The starting design is an antibody Fv that sits against a helix and the neighbouring strand and loops of a bacterial polymerase nucleotidyl transferase domain-containing protein.

Target sequence: MKTTQTLILEYLSDKKSEFGQKYYINKFGLFGSFARNEQTKNSDIDIIYILEKGKKITYFELFELEKILEKRFNRKIELINFKYLNPIIKYKSLKDIIYV

Starting design: VH: DVQLQESGPSLVKPSQTLSLTCSVTGDSISSKHWSWIRKFPGNRLEYMGYVMSNGDTNYNPSLKSRISITRDTSKNQYYLDLNSVTTEDTATYYCANDNRGYWGQGTLVTVSA VL: DIVLTQSPATLSVTPGNSVSLSCRASQSVGDYLHWYQQKSHESPRLLIKYANMLESGIPSRFRGRGRGTRFRLSINSVETEDFGMYFCQQVKSNLSTFGGGTKLEIK

Computed backbone of the complex, before any changes:
Amino acid sequence: MKTTQTLILEYLSDKKSEFGQKYYINKFGLFGSFARNEQTKNSDIDIIYILEKGKKITYFELFELEKILEKRFNRKIELINFKYLNPIIKYKSLKDIIYV
Amino acid sequence: DVQLQESGPSLVKPSQTLSLTCSVTGDSISSKHWSWIRKFPGNRLEYMGYVMSNGDTNYNPSLKSRISITRDTSKNQYYLDLNSVTTEDTATYYCANDNRGYWGQGTLVTVSA
Amino acid sequence: DIVLTQSPATLSVTPGNSVSLSCRASQSVGDYLHWYQQKSHESPRLLIKYANMLESGIPSRFRGRGRGTRFRLSINSVETEDFGMYFCQQVKSNLSTFGGGTKLEIK
Repeated sequence: MKTTQTLILEYLSDKKSEFGQKYYINKFGLFGSFARNEQTKNSDIDIIYILEKGKKITYFELFELEKILEKRFNRKIELINFKYLNPIIKYKSLKDIIYV
Repeated sequence: DVQLQESGPSLVKPSQTLSLTCSVTGDSISSKHWSWIRKFPGNRLEYMGYVMSNGDTNYNPSLKSRISITRDTSKNQYYLDLNSVTTEDTATYYCANDNRGYWGQGTLVTVSA
Repeated sequence: DIVLTQSPATLSVTPGNSVSLSCRASQSVGDYLHWYQQKSHESPRLLIKYANMLESGIPSRFRGRGRGTRFRLSINSVETEDFGMYFCQQVKSNLSTFGGGTKLEIK
């Protein structure tokens, strides 16, 4: 099945409660080419995440989440902690992010 | 196109500190984890440690009293310091985001009197 | 510590033939295992993630399989560019480890 912006957002929305409980993720955002509908068939899926205040995600938990998403969409996933995103990139990407 | 480049000395004397820099272009180091990995003569790879986006580090227990991984997000660089080196630390050193498949070209560091 | 044991240490093959490389883990890593190729004077190149997911740009002659403690990397119809070192890496623990490698060389 073709990966689209809608399919990504629906999946993240459906999984929000589960991932929130397991990884302490308060919010997901789609950005990059999929958020702009400029993706090609080989485009990576760029996802930001925001953790609950005072919570951490471990190295393994990130790999586990990445694996789940890469297997679901059969393409590279870039998981980015929004809190620590480079300020220049963060400023430029604010307008493009689609939150779930 | 993310690129990583190691820089630092190629020769270090025993008991000194080995200090390396990884310069990253095409991506921000502040939002992801970044690793140091080394390859010994004889083709053995050792994961040395990583730094997370929140600044937390995790080090190989065999190195933990000698290793420090730090970063300067304003320069988009992260660093390896390995204290009290011996000839057994002679290796090719790589900076990497290994899960994304990003590796530097590697730098050979020889520890010799 | 999760120890990865790769076998054989060296594998000699004539181009055009197929090979299979083994990686065994000292305890289950699920499918949290990656495969790398490293040619002389190059950095490691990621081939396969999570036991069986082929990386973008990697030829389809490479195939990974396995789960738990036993993993294999297959190369169908080996080409001259395929000679070099192959490493497995577990990413189950919060500090990853590598296998000792298999050298693939021309027969």

All structures and binding effects here are computed rather than measured, and may be mistaken. Numbering runs sequentially along each chain, without an antibody scheme. Binder residues are labelled heavy or light; all others belong to the target.

Heavy His33, Tyr50 and Met52 surround target Tyr59, while target Phe60 and Phe63 meet the light chain and, in the case of Phe63, the heavy chain too. Salt bridges flank this aromatic patch, and heavy CDR1 and CDR2 reach the target loop from Tyr84 to Asn86. Each candidate is built from the best design so far, called the reference, and compared with it.

## Candidate 1

Given heavy Arg100Leu, the variant is expected to fall far short of the reference in binding. In CDR3, the arginine forms salt bridges with target Asp44 and Glu78 and a hydrogen bond to the Ile77 backbone. The variant cannot be placed reliably, but a leucine side chain can make none of these bonds, which suggests that it suits this polar site poorly.

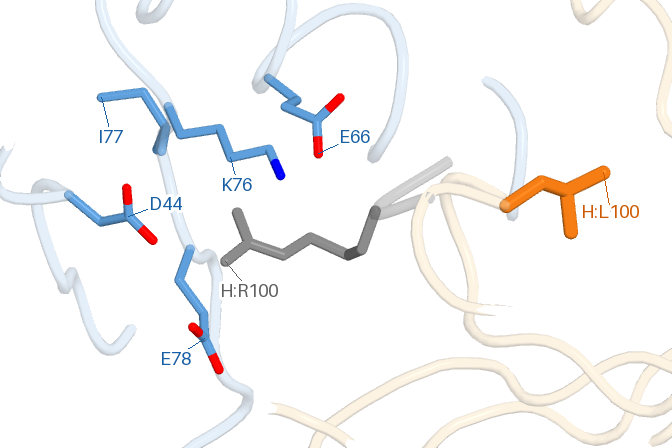
Heavy Arg100Leu is overlaid on the earlier pose near target Asp44, Lys76, Ile77 and Glu78, with the old side chain gray, the new one orange and target residues blue. Here and below, any dashes link polar atoms that lie close in one sampled model; only those that persist from model to model count as bonds in the text.

## Candidate 2

Variant light Lys49Tyr behaves in the model as a severely compromised binder. This framework lysine pairs with Glu66 and Glu70 on the target helix. No dependable pose emerges with tyrosine, plausibly because a neutral ring leaves both acids without their positive partner.

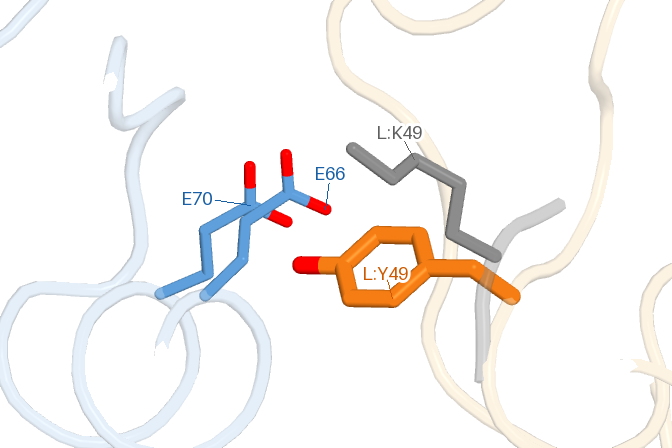
Light Lys49Tyr is overlaid on the earlier pose beside target Glu66 and Glu70.

## Candidate 3

One would expect the heavy Ser53Asp + light Tyr32Phe variant to bind more tightly than the reference. In heavy CDR2, aspartate rests against target Tyr84 as serine did. In light CDR1, phenylalanine gives up a hydrogen bond to Lys67 but keeps the ring's contacts with Phe60, Glu64 and Lys67, so the hydroxyl appears dispensable. Some heavy-chain contacts with Tyr84, Leu85 and Lys76 also disappear, and the contacts do not explain the gain. Both replacements enter the reference.

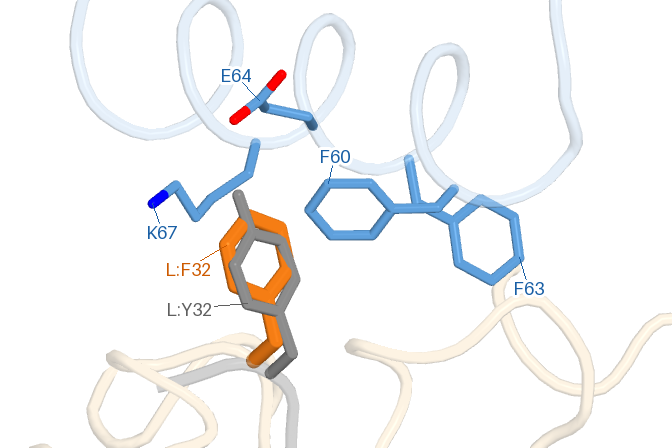
Light Tyr32Phe is shown with target Phe60, Phe63, Glu64 and Lys67.

## Candidate 4

For heavy Asp56Tyr + light Tyr50Phe, predicted binding is much lower. Both positions lie in CDR2 loops: heavy Asp56 pairs with target Lys56, and light Tyr50 hydrogen-bonds to Glu66 and the Phe63 backbone. The variant has no trustworthy pose. Removing the charge, the hydroxyl or both could be responsible.

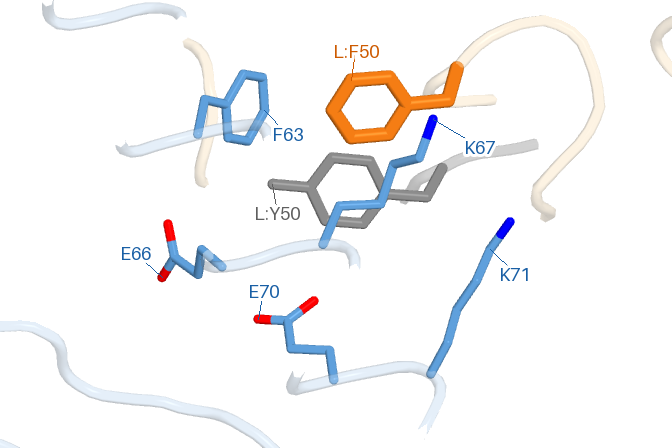
Light Tyr50Phe is shown with target Phe63, Glu66, Lys67, Glu70 and Lys71.

## Candidate 5

Heavy Asn99Tyr + light Lys92Met is predicted to reduce affinity relative to the reference. In heavy CDR3, tyrosine keeps the contact with target Phe63 but loses asparagine's hydrogen bond to Glu66. In light CDR3, methionine lies against Phe60 as lysine did, while elsewhere light Tyr50 gains contact with Phe63. The lost bond or added bulk may be costly, although neither replacement is tested alone.

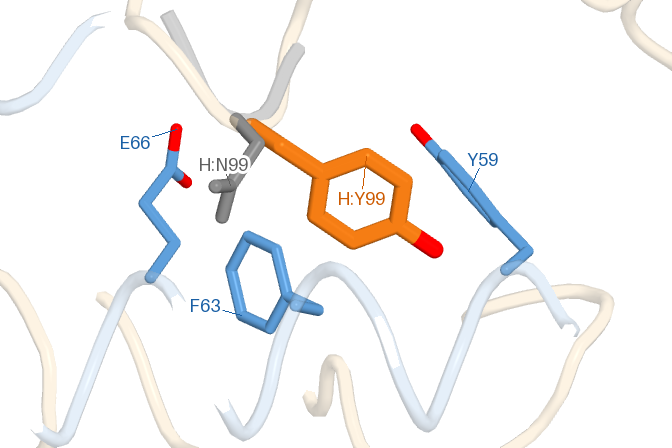
Heavy Asn99Tyr is shown with target Tyr59, Phe63 and Glu66.

## Candidate 6

Given heavy Asn99Asp + light Lys49Gly, binding is expected to fall well below that of the reference. Aspartate puts a negative charge where asparagine bonded to target Glu66, and glycine removes the salt bridges to Glu66 and Glu70. The pose is uncertain, but both changes plausibly worsen the charge balance at this acidic patch.

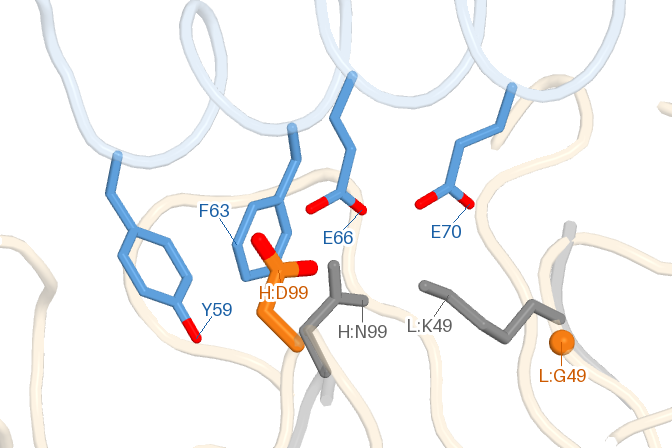
Heavy Asn99Asp + light Lys49Gly is overlaid on the earlier pose near target Tyr59, Phe63, Glu66 and Glu70.

## Candidate 7

Variant heavy Ser28Tyr + heavy Asp98Ile is modelled as an improved binder. In CDR1, tyrosine keeps serine's contact with target Asn86 and extends to Ile89. In CDR3, an aspartate that only grazed Tyr59 gives way to an isoleucine resting on Phe63.

Nearby, heavy His33 gains contact with Leu62 and light Tyr50 with Phe63. Heavy Asn99 switches its hydrogen bond from Glu66 to Tyr59, which loses its bond to heavy Tyr47. Broader nonpolar packing probably helps, though the credit cannot be divided. Both replacements are carried forward.

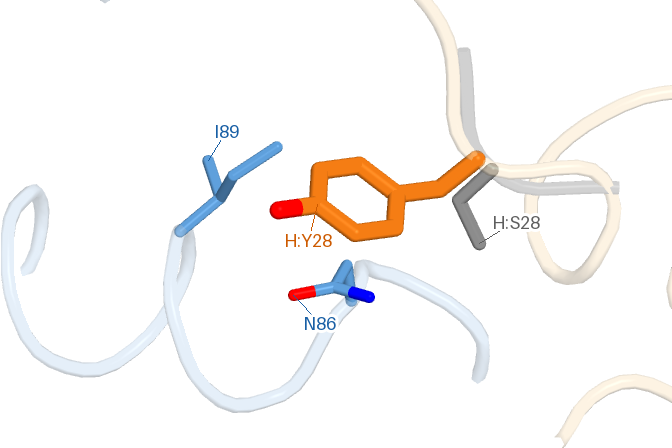
Heavy Ser28Tyr is shown with target Asn86 and Ile89.

## Candidate 8

One would expect the heavy Ser31Asn + light Tyr50Gly variant to bind far more weakly than the new reference. In heavy CDR1, asparagine settles against target Ile80, which serine only brushed. Glycine, however, gives up the tyrosine's hydrogen bonds and nearly all its contact with Phe63 and Lys67, and light Lys49 loses its salt bridge to Glu66. The missing tyrosine is the likelier cause, though it is not isolated.

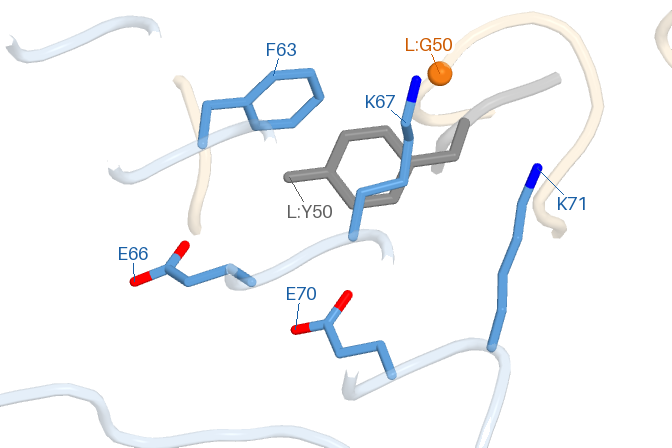
Light Tyr50Gly is shown with target Phe63, Glu66, Lys67, Glu70 and Lys71.

## Candidate 9

For light Lys92Glu, computed binding holds about steady. Lysine leans on target Phe60, whereas glutamate scarcely reaches it. Tolerance of a charge reversal suggests that this side chain contributes little. The reference keeps its lysine.

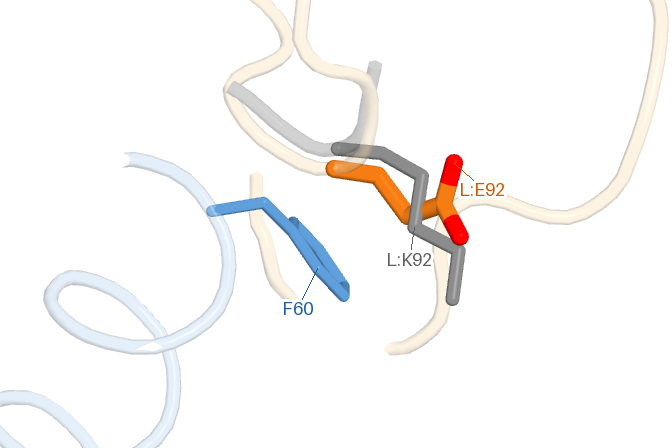
Light Lys92Glu is shown beside target Phe60.

## Candidate 10

Heavy Met52Val is predicted to lower affinity compared with the reference. Methionine reaches from CDR2 to target Tyr59, while valine makes no lasting contact with the target. Both are hydrophobic, so the shorter, branched side chain apparently lacks the necessary reach.

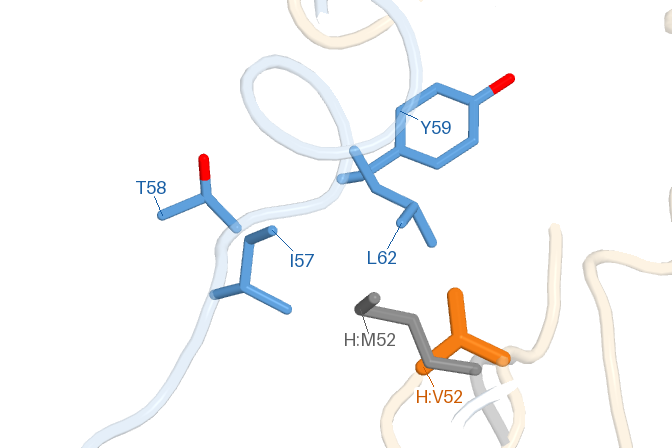
Heavy Met52Val is shown with target Ile57, Thr58, Tyr59 and Leu62.

## Candidate 11

Given light Phe32Thr + light Lys49Tyr, the variant is expected to fall short of the reference. Threonine loses the ring's contacts with target Phe60, Glu64 and Lys67. Tyrosine trades the salt bridges to Glu66 and Glu70 for packing against Phe63 and Lys67.

The surroundings shift too: light His34 meets Phe63, the hydrogen bonds to Tyr59 rearrange, and heavy Met52 and Ile98 lose their packing. The new contacts seem unable to repay those surrendered.

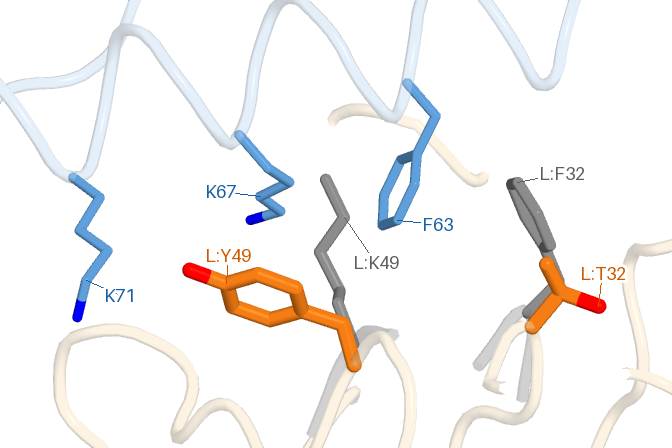
Light Phe32Thr + light Lys49Tyr is shown near target Phe63, Lys67 and Lys71, with the old binder overlaid on the new pose.

## Candidate 12

Variant heavy Ile98Glu + light Asn52Tyr behaves in the model as roughly equivalent to the reference. Glutamate exchanges packing against target Phe63 for a hydrogen bond to Tyr59. In light CDR2, tyrosine makes the opposite trade, lying against Lys71 where asparagine bonded to it. Among other shifts, heavy His33 picks up Phe63 as light Tyr50 stops packing there. Gains and losses may cancel, and neither replacement is kept.

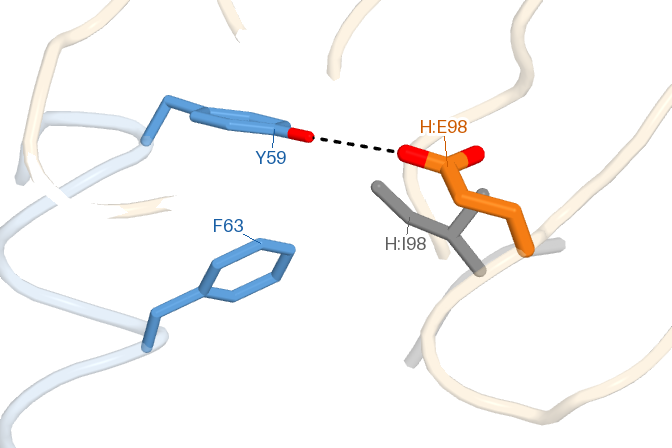
Heavy Ile98Glu is shown with target Tyr59 and Phe63.

## Candidate 13

One would expect the heavy Tyr28Asn + heavy Asn54Ser variant to bind more weakly than the reference. Heavy Asn28 still meets target Asn86 but no longer reaches Ile89, while heavy Ser54 in CDR2 preserves the contact with Tyr84. This fits a benefit from the larger ring at heavy position 28, without excluding a cost from the serine.

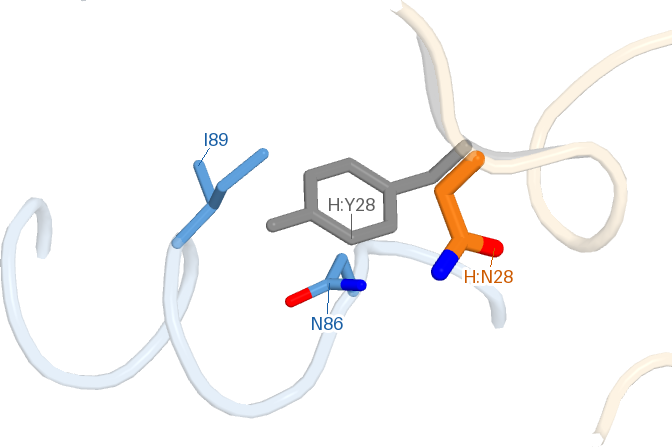
Heavy Tyr28Asn is shown with target Asn86 and Ile89.

## Candidate 14

For heavy Asp53Trp, predicted binding is sharply lower. Tryptophan retains contact with target Tyr84 and adds Leu62, but heavy His33 loses Leu62. Heavy Asn99 moves its hydrogen bond from Tyr59 back to Glu66, and light Tyr50 loses its bond to the Phe63 backbone. The bulky ring probably disturbs an arrangement that accommodates serine or aspartate.

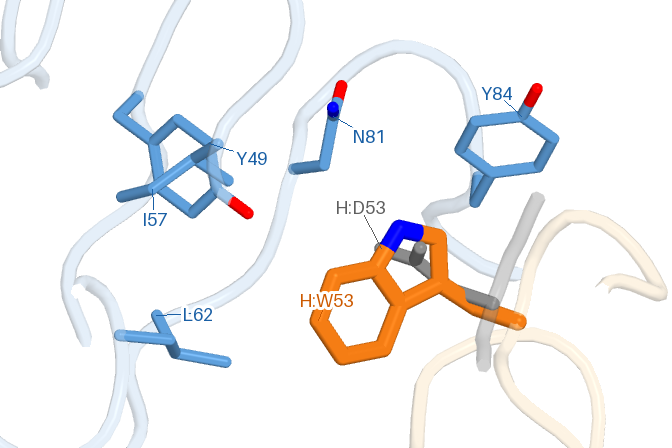
Heavy Asp53Trp is shown with target Tyr49, Ile57, Leu62, Asn81 and Tyr84.

## Candidate 15

Heavy Arg100Asn is predicted to enhance affinity over the reference. Arginine forms salt bridges with target Asp44 and Glu78, but also holds its positive charge close to Lys76. Neutral asparagine lies against Lys76 and hydrogen-bonds to Glu78. The arginine's salt bridges are lost, as is one between light Glu55 and target Lys76.

Relief of repulsion may outweigh those losses, provided a polar partner for Glu78 remains. That would also fit the poor prediction for leucine, albeit in an earlier background. The replacement is kept.

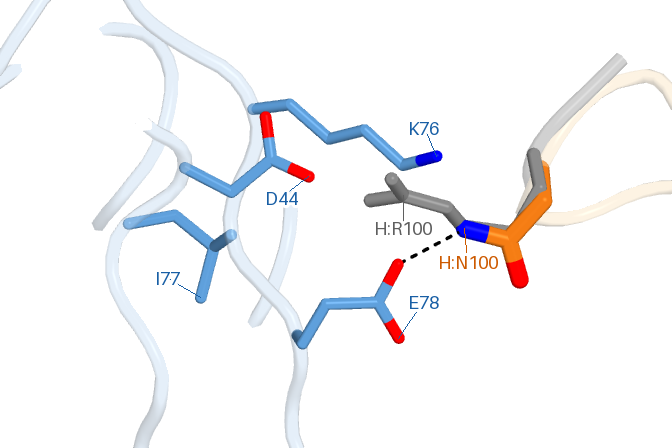
Heavy Arg100Asn is shown with target Asp44, Lys76, Ile77 and Glu78.

## The resulting design

Candidate 15 is the best overall and is predicted to bind far better than the start, with a confidently modelled interface. It carries heavy Ser28Tyr + Ser53Asp + Asp98Ile + Arg100Asn and light Tyr32Phe.

Final design: VH: DVQLQESGPSLVKPSQTLSLTCSVTGDYISSKHWSWIRKFPGNRLEYMGYVMDNGDTNYNPSLKSRISITRDTSKNQYYLDLNSVTTEDTATYYCANINNGYWGQGTLVTVSA VL: DIVLTQSPATLSVTPGNSVSLSCRASQSVGDFLHWYQQKSHESPRLLIKYANMLESGIPSRFRGRGRGTRFRLSINSVETEDFGMYFCQQVKSNLSTFGGGTKLEIK

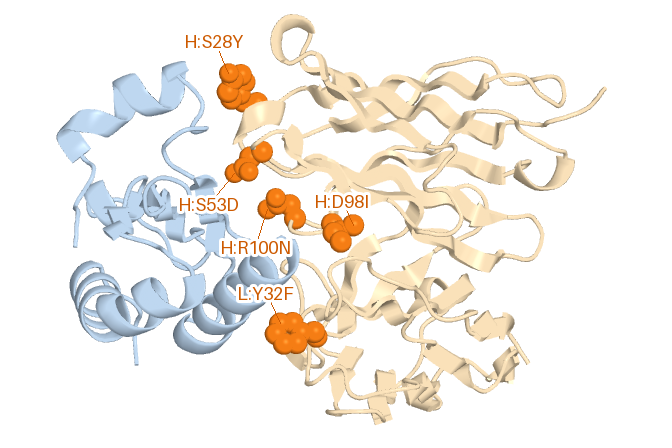
The whole final complex is shown with the target pale blue, the binder pale orange and the side chains that differ from the start as orange spheres.

## What the target wants

The predictions favor close coverage of target Tyr59, Phe60 and Phe63, using a long hydrophobic side chain at heavy 52, an aromatic ring at light 32 and tyrosine at light 50. Tyrosine at heavy 28 and isoleucine at heavy 98 are favored as a pair, although heavy 98 accepts glutamate in one combination. Light 92 tolerates either charge.

Around this patch, they favor lysine at light 49 facing target Glu66 and Glu70, asparagine at heavy 99, and a neutral hydrogen-bonding side chain at heavy 100 between Lys76 and Glu78. An acid at heavy 56 opposite Lys56 is probably worth keeping, though this preference, like several others, rests on paired replacements.

They disfavor a bulky ring at heavy 53, a shortened side chain at heavy 52, a purely hydrophobic one at heavy 100, and removal of the light-chain rings and positive charge that hold the target helix.